# Shaping an antibody against a Thiothrix tautomerase

The target is 4-oxalocrotonate tautomerase from Thiothrix.

Target sequence: MPYIRVQLGKPVSPTETLRLADGITDVMTTILHKKQSLVSVSVETLPASQWFIGGQNMAEQTETTAFVSAKITEGTNTVEEKAQAIAAIYTLLGEVLGTLAEASYIVLDCLPATDWGYGGRTPASRKG

Starting antibody Fv, with heavy and light chains each numbered sequentially: VH: EVQLVESGGGLIQPGGSLRLSCAASGLTFSSIVLSWVRQAPGKGLEWVSVILVNDVTYYADSVKGRFTISRDNSKNTLYLQMNSLRAEDTAVYYCARIYNNRYSWGQGTLVTVSS VL: DIQMTQSPSSLSASVGDRVTITCQASQDIEFLLNWYQQKPGKAPKLLIYDADELHTGVPSRFSGSGSGTDFTFTISSLQPEDIATYYCQQYEDGSTTFGQGTRLEIK

Backbone model:
Amino acid sequence: MPYIRVQLGKPVSPTETLRLADGITDVMTTILHKKQSLVSVSVETLPASQWFIGGQNMAEQTETTAFVSAKITEGTNTVEEKAQAIAAIYTLLGEVLGTLAEASYIVLDCLPATDWGYGGRTPASRKG
Amino acid sequence: EVQLVESGGGLIQPGGSLRLSCAASGLTFSSIVLSWVRQAPGKGLEWVSVILVNDVTYYADSVKGRFTISRDNSKNTLYLQMNSLRAEDTAVYYCARIYNNRYSWGQGTLVTVSS
Amino acid sequence: DIQMTQSPSSLSASVGDRVTITCQASQDIEFLLNWYQQKPGKAPKLLIYDADELHTGVPSRFSGSGSGTDFTFTISSLQPEDIATYYCQQYEDGSTTFGQGTRLEIK
């Protein structure tokens, strides 16, 4: 059931987009044990001139920037699984995009089972 | 398509050491999750070890401290270093790639530990 | 570790029969269960993933159901080529475990 938003500081090809979405889906299922059919990934880009790290405009740097926010249900993953997922997504981004700025954040937004849902129902209501 | 070919099995005496290899093709090796699973003759499947992206490793309690999983990305090869072998380690050893929680298996290599 | 108990350990059935194999987890694993077929001398082959999803290329006579702790694998009409040992696999915890297997024979 996770939703993952990917925001990139450079343009990407359709092939690169597919690689990112596929790899993120694999992380969500293999490391975080989520149901593949419910993994939802969206990819968007910003111009590097609209992205700043340490006050520096990233259009003037050689590194690529990224931000990933993955929403998951609180209490469904261990600390170790979360750490592995963050590392795996960062590695994937680097393989597809090239050298990443270190201040590229991968965030796991852990939401109460009452506060989000798919198909119009919360995870709490599906446990009955 | 990922293809996995195991090698390095054979007959070894108790207390000996053996290194298994698994050659992988069809993918960038550094970005995949790889595992060893074994099956003793006439018995079920038993997970042995896994190596994750960034080379984080986990082991079954039955092999911890004796077996070491590793990989060489330049050779697209996964390894299992097996030390202090025991008769109960006799099994077919499968290399597997884990993708979306699904195992893709090699054909296996037999390790026999007996005097 | 999560224990997986399969039933029966072996079974014999006729071509055309409906075959049912069950798997019980020692704790709630939601849908995090796969079913594999292993023929003699071969590596295991995935049939069902996420408890009830048919893997690509697998005949529709195979199915899975269940959630939580109790899972069922069904062959709706047994074929001669279905002689194999069948395993469930949980992946709720990082060390994954397999059921002990169910040997299926044609009588």

All structures and binding effects here are computed, so experiments might show something different.

## Heavy CDR3 and the neighboring loops

Problem: Heavy Tyr99 hydrogen-bonds to target Asp22 and lies against Asp26, while light Asp50 grazes target Lys35 and Gln36. How does heavy p.Tyr99Asn/light p.Asp50Ser compare with the starting design?

Solution: Its predicted affinity falls short. Asn99 hydrogen-bonds to Asp26 but loses Asp22, and Ser50 makes no lasting contact. Losing the ring's broad surface may be the cost, though either replacement could contribute.

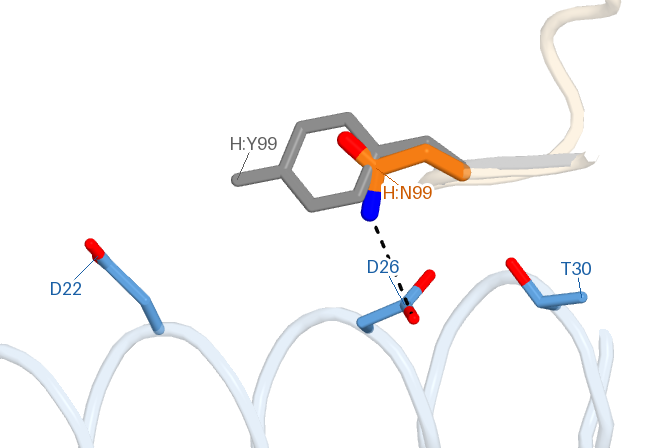
Heavy p.Tyr99Asn near target Asp22, Asp26 and Thr30, with the old side chain gray, the new one orange and target residues blue. Throughout, dashed lines are the polar contacts of just the one model drawn; the discussion ignores those that don't recur across predictions.

Problem: Heavy Asn100 hydrogen-bonds to target Asp26, Thr29 and Thr30, partly through its backbone, and rests against Gln36. What does p.Asn100Ser do?

Solution: It severely impairs predicted binding, and the mutant cannot be placed reliably. Serine is probably too short to reproduce the amide's hydrogen bonds.

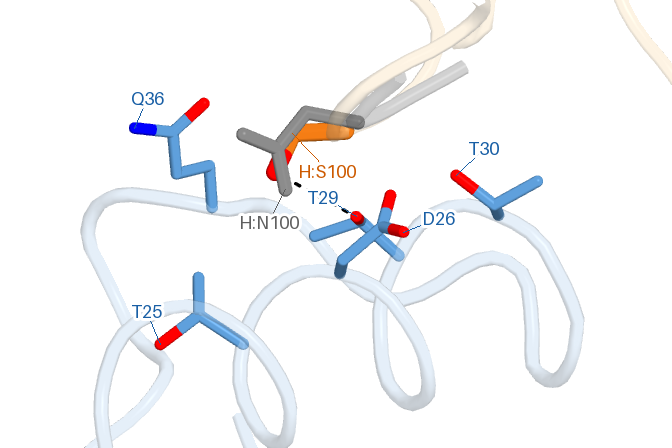
Heavy p.Asn100Ser near target Asp26, Thr29, Thr30 and Gln36.

Problem: Light Leu32 leans on target His33, and light Asp52 forms a salt bridge with target Lys35. Would light p.Leu32Gln/p.Asp52Ser help or hurt?

Solution: Neither, really, in the prediction. Gln32 only brushes His33 and the salt bridge disappears, while heavy Thr28 gains contact with target Glu95. Both original contacts seem dispensable. The starting design remains the best design so far.

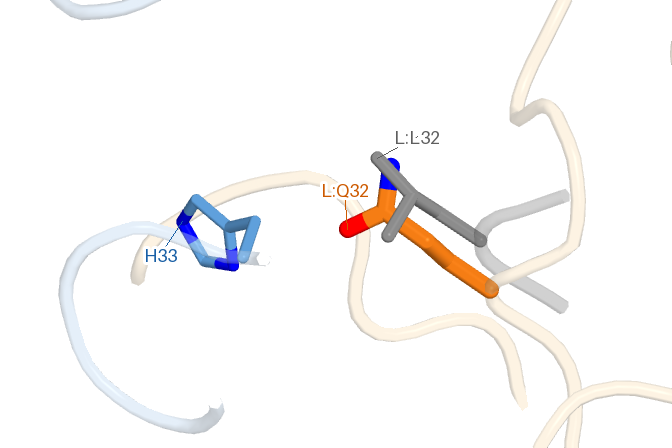
Light p.Leu32Gln beside target His33.

Problem: Heavy Asn54 grazes target Ala87, and heavy Asn101 hydrogen-bonds to target Thr29 and Thr30. How does heavy p.Asn54Asp/p.Asn101His compare?

Solution: It falls far short in predicted affinity, with no dependable placement. A ring may fit poorly against the threonines' helix, but the added charge at heavy 54 could also matter.

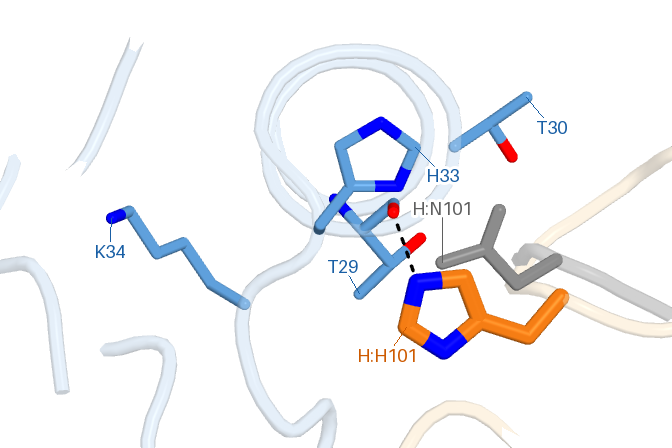
Heavy p.Asn101His near target Thr29, Thr30, His33 and Lys34.

Problem: Light Phe31 lies along target Lys34 and Lys35, and heavy Asn101 bonds to the target threonines. What does heavy p.Asn101Ile/light p.Phe31Ile do?

Solution: It greatly weakens modelled binding and leaves the pose uncertain. Isoleucine offers neither a hydrogen-bonding amide nor a flat face for the lysine chains, and either loss might be responsible.

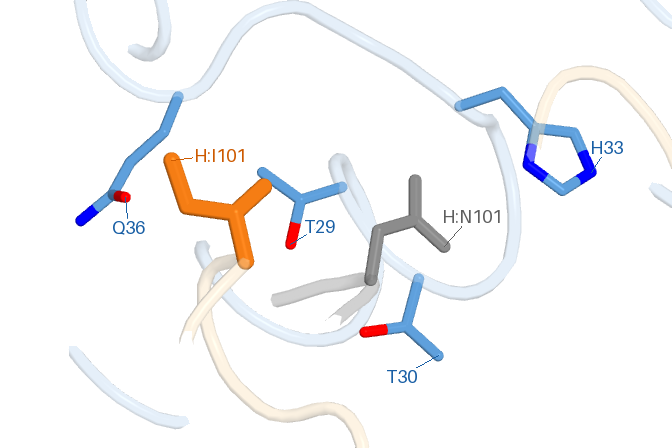
Heavy p.Asn101Ile near target Thr29, Thr30, His33 and Gln36.

Problem: Heavy Ile98 sits against target Thr30, alongside the hydrogen bonds of heavy Asn100. Would heavy p.Ile98Arg/p.Asn100Ser help or hurt?

Solution: It is predicted to hurt badly, with no trustworthy pose. Ser100 alone already does this, so we learn only that Arg98 does not rescue it.

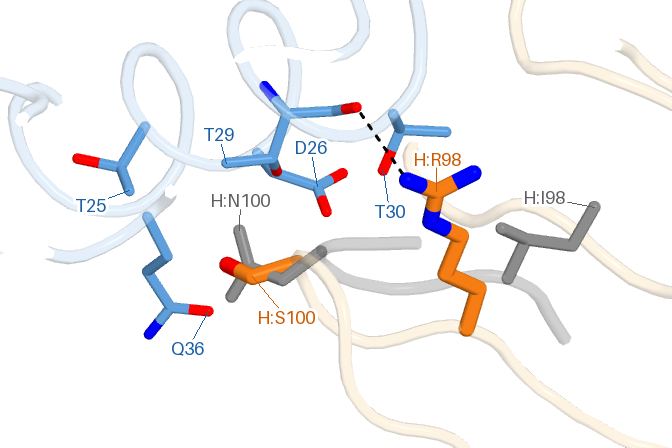
Heavy p.Ile98Arg/p.Asn100Ser near target Asp26, Thr29, Thr30 and Gln36.

## Nonpolar and polar contacts on the target helices

Problem: Heavy Val53, in CDR2, rests on target Ala88. How does p.Val53Ala compare with the best design so far, still the starting one?

Solution: Its computed affinity is lower. Ala53 hardly reaches Ala88, which suggests that such a small target residue needs a larger nonpolar partner to close the gap.

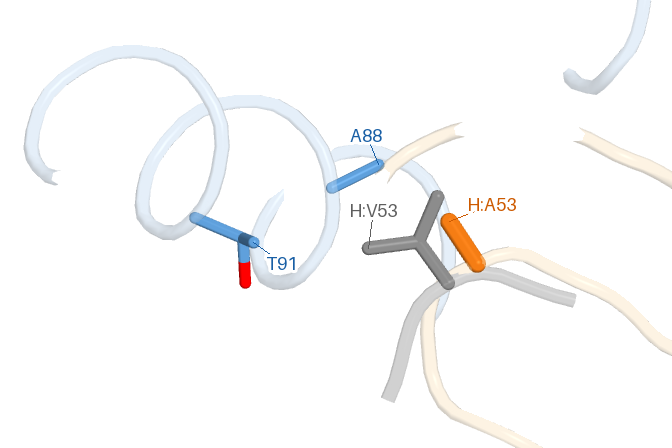
Heavy p.Val53Ala near target Ala88 and Thr91.

Problem: Heavy Asn101 bonds to the backbone of target Thr29, and light Phe31 covers target Lys34 and Lys35. What does heavy p.Asn101Asp/light p.Phe31Asn do?

Solution: It sharply impairs predicted binding, and no reliable pose emerges. Aspartate keeps asparagine's shape but cannot donate a side-chain hydrogen bond. That is a plausible cause, although every mutant at heavy 101 carries a second replacement, here the loss of a ring.

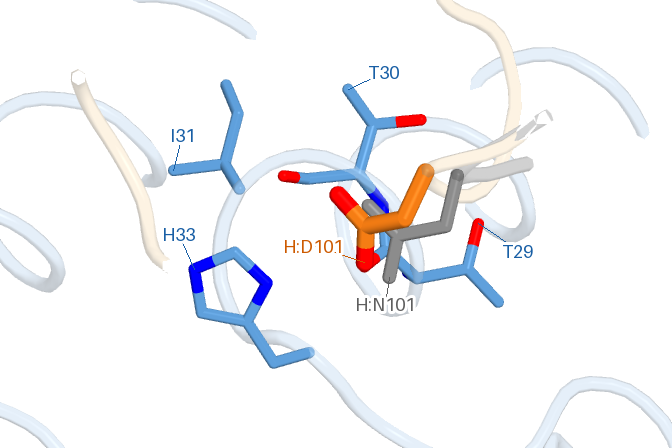
Heavy p.Asn101Asp, laid onto the earlier design's pose, near target Thr29, Thr30, Ile31 and His33.

Problem: Heavy Ile98 makes nonpolar contact with target Thr30. Would p.Ile98Leu help or hurt?

Solution: Hurt, according to the prediction. Leu98 still meets Thr30, so the contacts do not explain the drop. Isoleucine's branching near the backbone may suit the loop better.

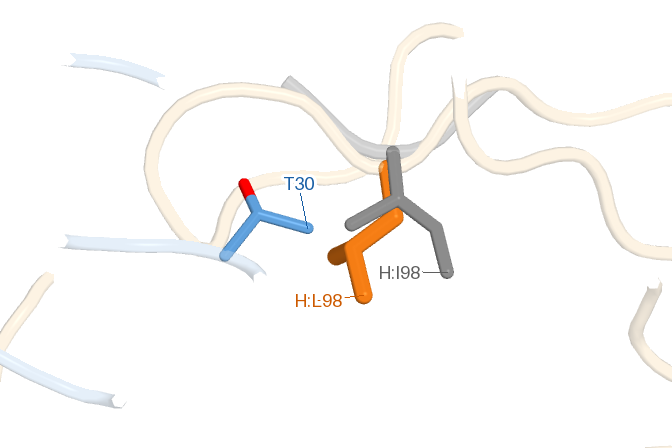
Heavy p.Ile98Leu beside target Thr30.

Problem: Heavy Tyr99 spans target Asp22 and Asp26, and heavy Arg102 hydrogen-bonds to target Gln36. How does heavy p.Tyr99His/p.Arg102Tyr compare?

Solution: It falls far below the reference in predicted affinity, and its placement is doubtful. Histidine may lack the reach to Asp22, or a rigid ring may be a poor substitute for flexible arginine.

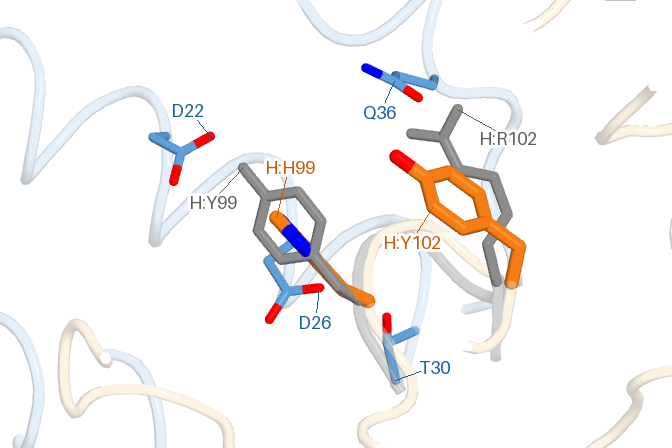
Heavy p.Tyr99His/p.Arg102Tyr near target Asp22, Asp26, Thr30 and Gln36.

Problem: With those same contacts at stake, what does heavy p.Tyr99Asp/p.Arg102Gln do?

Solution: It greatly impairs modelled binding, again without a credible pose. Asp99 would bring negative charge toward target Asp22 and Asp26, likely causing repulsion, though the effect of Gln102 cannot be separated out.

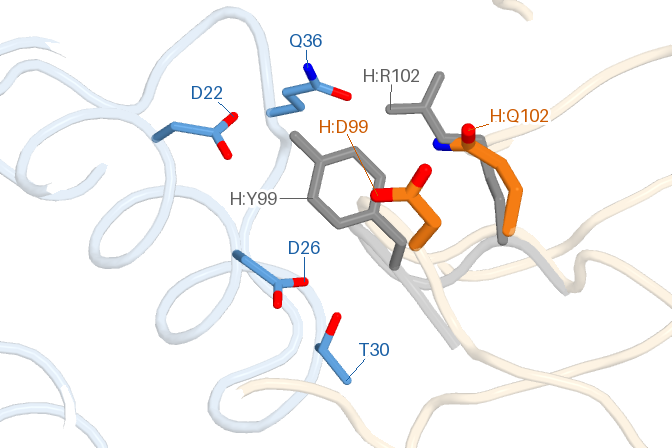
Heavy p.Tyr99Asp/p.Arg102Gln, laid onto the earlier design's pose, near target Asp22, Asp26, Thr30 and Gln36.

## The CDR1 and CDR3 loops of both chains

Problem: Light Leu32 touches target His33, while light Asp93 has no stable partner on the target. Would light p.Leu32Asn/p.Asp93Thr help or hurt?

Solution: It is predicted to help, and becomes the best design so far. Asn32 only skims His33, but Thr93 hydrogen-bonds to His33 and the backbone of target Ile31, and nestles against Ile31 and Glu81. A neutral hydroxyl plausibly suits Glu81's surroundings better than another acid, although neither replacement is tested alone.

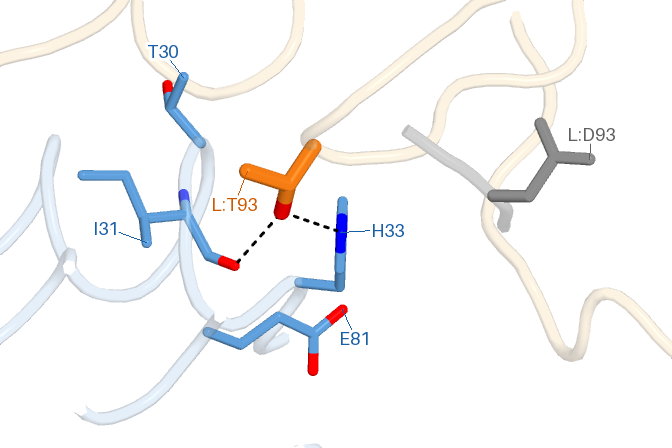
Light p.Asp93Thr near target Ile31, His33 and Glu81, with the old binder laid onto the new pose.

Problem: Heavy Phe29 just reaches target Glu95, and heavy Arg102 bonds to target Gln36. How does heavy p.Phe29Tyr/p.Arg102Lys compare with the best design so far?

Solution: It outperforms it in predicted affinity and is carried forward. Lys102 keeps the Gln36 bond. Tyr29 lies against target Asp22, Gly23 and Leu92 and hydrogen-bonds to Asp26, so its hydroxyl may anchor the ring between the helices.

Other contacts shift too. Heavy Arg97 gains a salt bridge to target Asp26, the backbone of heavy Thr28 bonds to target Arg19, and heavy Asn54 takes over from Val56 against target Gln84. The credit belongs to the pair of replacements.

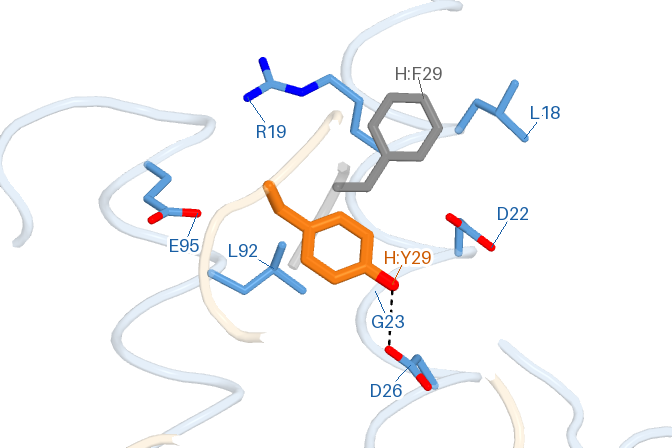
Heavy p.Phe29Tyr near target Arg19, Asp22, Gly23, Asp26, Leu92 and Glu95.

Problem: Light Tyr91 now makes only glancing contact with target His33. What does p.Tyr91Arg do?

Solution: It enhances predicted binding and is kept. Arg91 hydrogen-bonds to the backbone of target Thr30, probably because its long side chain can reach a carbonyl at the end of the helix. The gain comes even though light Thr93 lies less closely against target Glu81, and heavy Asn101 trades its Thr29 hydrogen bond for packing against Thr29 and Thr30.

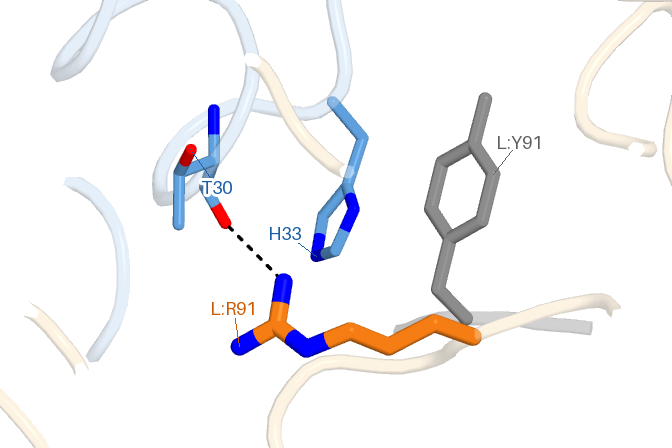
Light p.Tyr91Arg near target Thr30 and His33.

Problem: Light Glu30 forms a salt bridge with target Lys127, and light Phe31 covers target Lys34 and Lys35. Would light p.Glu30Asp/p.Phe31Tyr help or hurt?

Solution: Neither, really: predicted binding is about level, and the pair is not kept. The shorter Asp30 scarcely reaches Lys127, and Tyr31 only brushes Lys35. Heavy Arg97 loses its salt bridge, and heavy Val53 and Asn54 lose contacts. Heavy Ile32 settles against target Asp26, Val27 and Ile31, which may compensate.

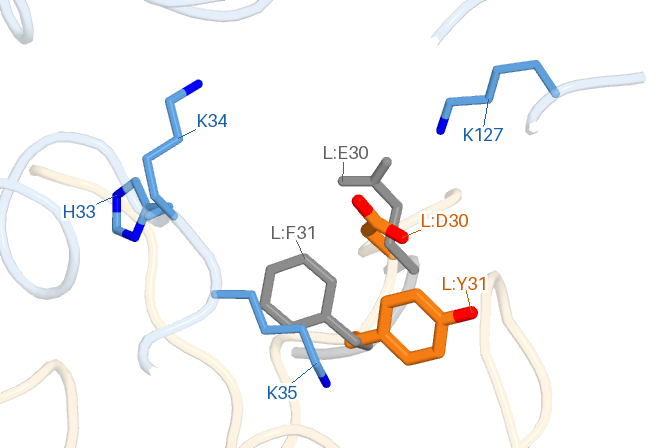
Light p.Glu30Asp/p.Phe31Tyr near target His33, Lys34, Lys35 and Lys127.

Problem: Heavy Tyr29 lies between the target helices and bonds to Asp26, while light Thr93 now hydrogen-bonds to target His33 and Glu81. How does heavy p.Tyr29Phe/light p.Thr93Asp compare with the best design so far?

Solution: Its predicted affinity falls short. Phe29 holds no lasting contact, Asp93 merely grazes His33, and heavy Thr28, Val53 and Asn54 lose contacts too. This supports a role for the hydroxyl groups, without showing which matters more.

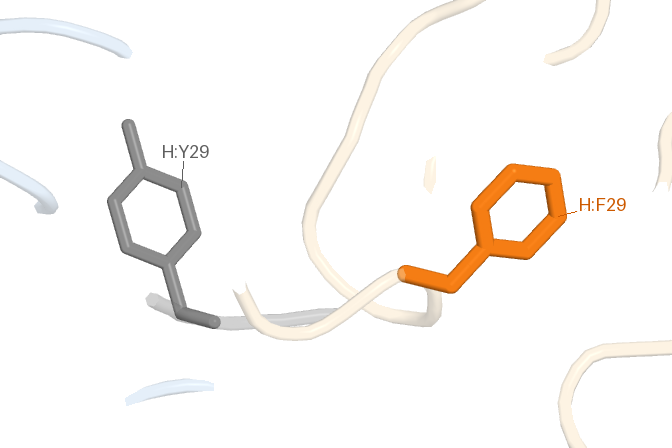
Heavy p.Tyr29Phe, with the old binder laid onto the new pose and no target residue close enough to draw.

Problem: Heavy Arg97 forms a salt bridge with target Asp26. What does p.Arg97Gly do?

Solution: It severely impairs predicted binding, and the pose becomes unreliable. Glycine removes the charge and may also loosen the base of heavy CDR3. Since the Asp30/Tyr31 mutant holds level without this salt bridge, support for the loop could be an important part of the loss.

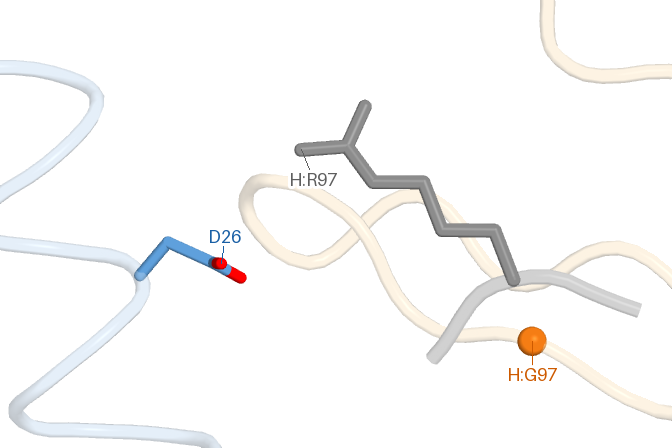
Heavy p.Arg97Gly beside target Asp26.

## What this target wants

The best design overall carries heavy p.Phe29Tyr/p.Arg102Lys and light p.Leu32Asn/p.Tyr91Arg/p.Asp93Thr. It is predicted to bind far better than the start, with a confidently modelled interface.

Its sequence: VH: EVQLVESGGGLIQPGGSLRLSCAASGLTYSSIVLSWVRQAPGKGLEWVSVILVNDVTYYADSVKGRFTISRDNSKNTLYLQMNSLRAEDTAVYYCARIYNNKYSWGQGTLVTVSS VL: DIQMTQSPSSLSASVGDRVTITCQASQDIEFNLNWYQQKPGKAPKLLIYDADELHTGVPSRFSGSGSGTDFTFTISSLQPEDIATYYCQQRETGSTTFGQGTRLEIK

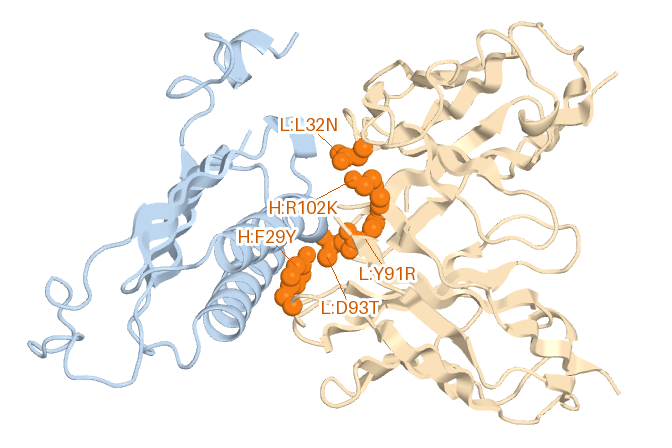
The whole final complex, with the target pale blue, the binder pale orange and side chains that differ from the start as orange spheres.

The predictions favor a heavy CDR3 fitted to the target helix bearing Asp22, Asp26, Thr29 and Thr30. Single replacements support Arg97, Ile98 and Asn100. Paired ones suggest keeping aromatic Tyr99 and the small amide of Asn101, while lysine or arginine at heavy 102 can bond to target Gln36.

Around this core, they favor hydrogen-bond donors: heavy Tyr29 for target Asp26, light Arg91 for the target Thr30 backbone, and light Thr93 for target His33 and Glu81. Heavy 53 needs enough nonpolar bulk to reach target Ala88. The light-chain salt bridges to target Lys35 and Lys127 appear more negotiable.

They argue against shortening heavy Arg97, Asn100 or Val53, against swapping heavy Ile98 even for leucine and, more tentatively, against acids at heavy 99 or light 93, where the target already presents negative charge.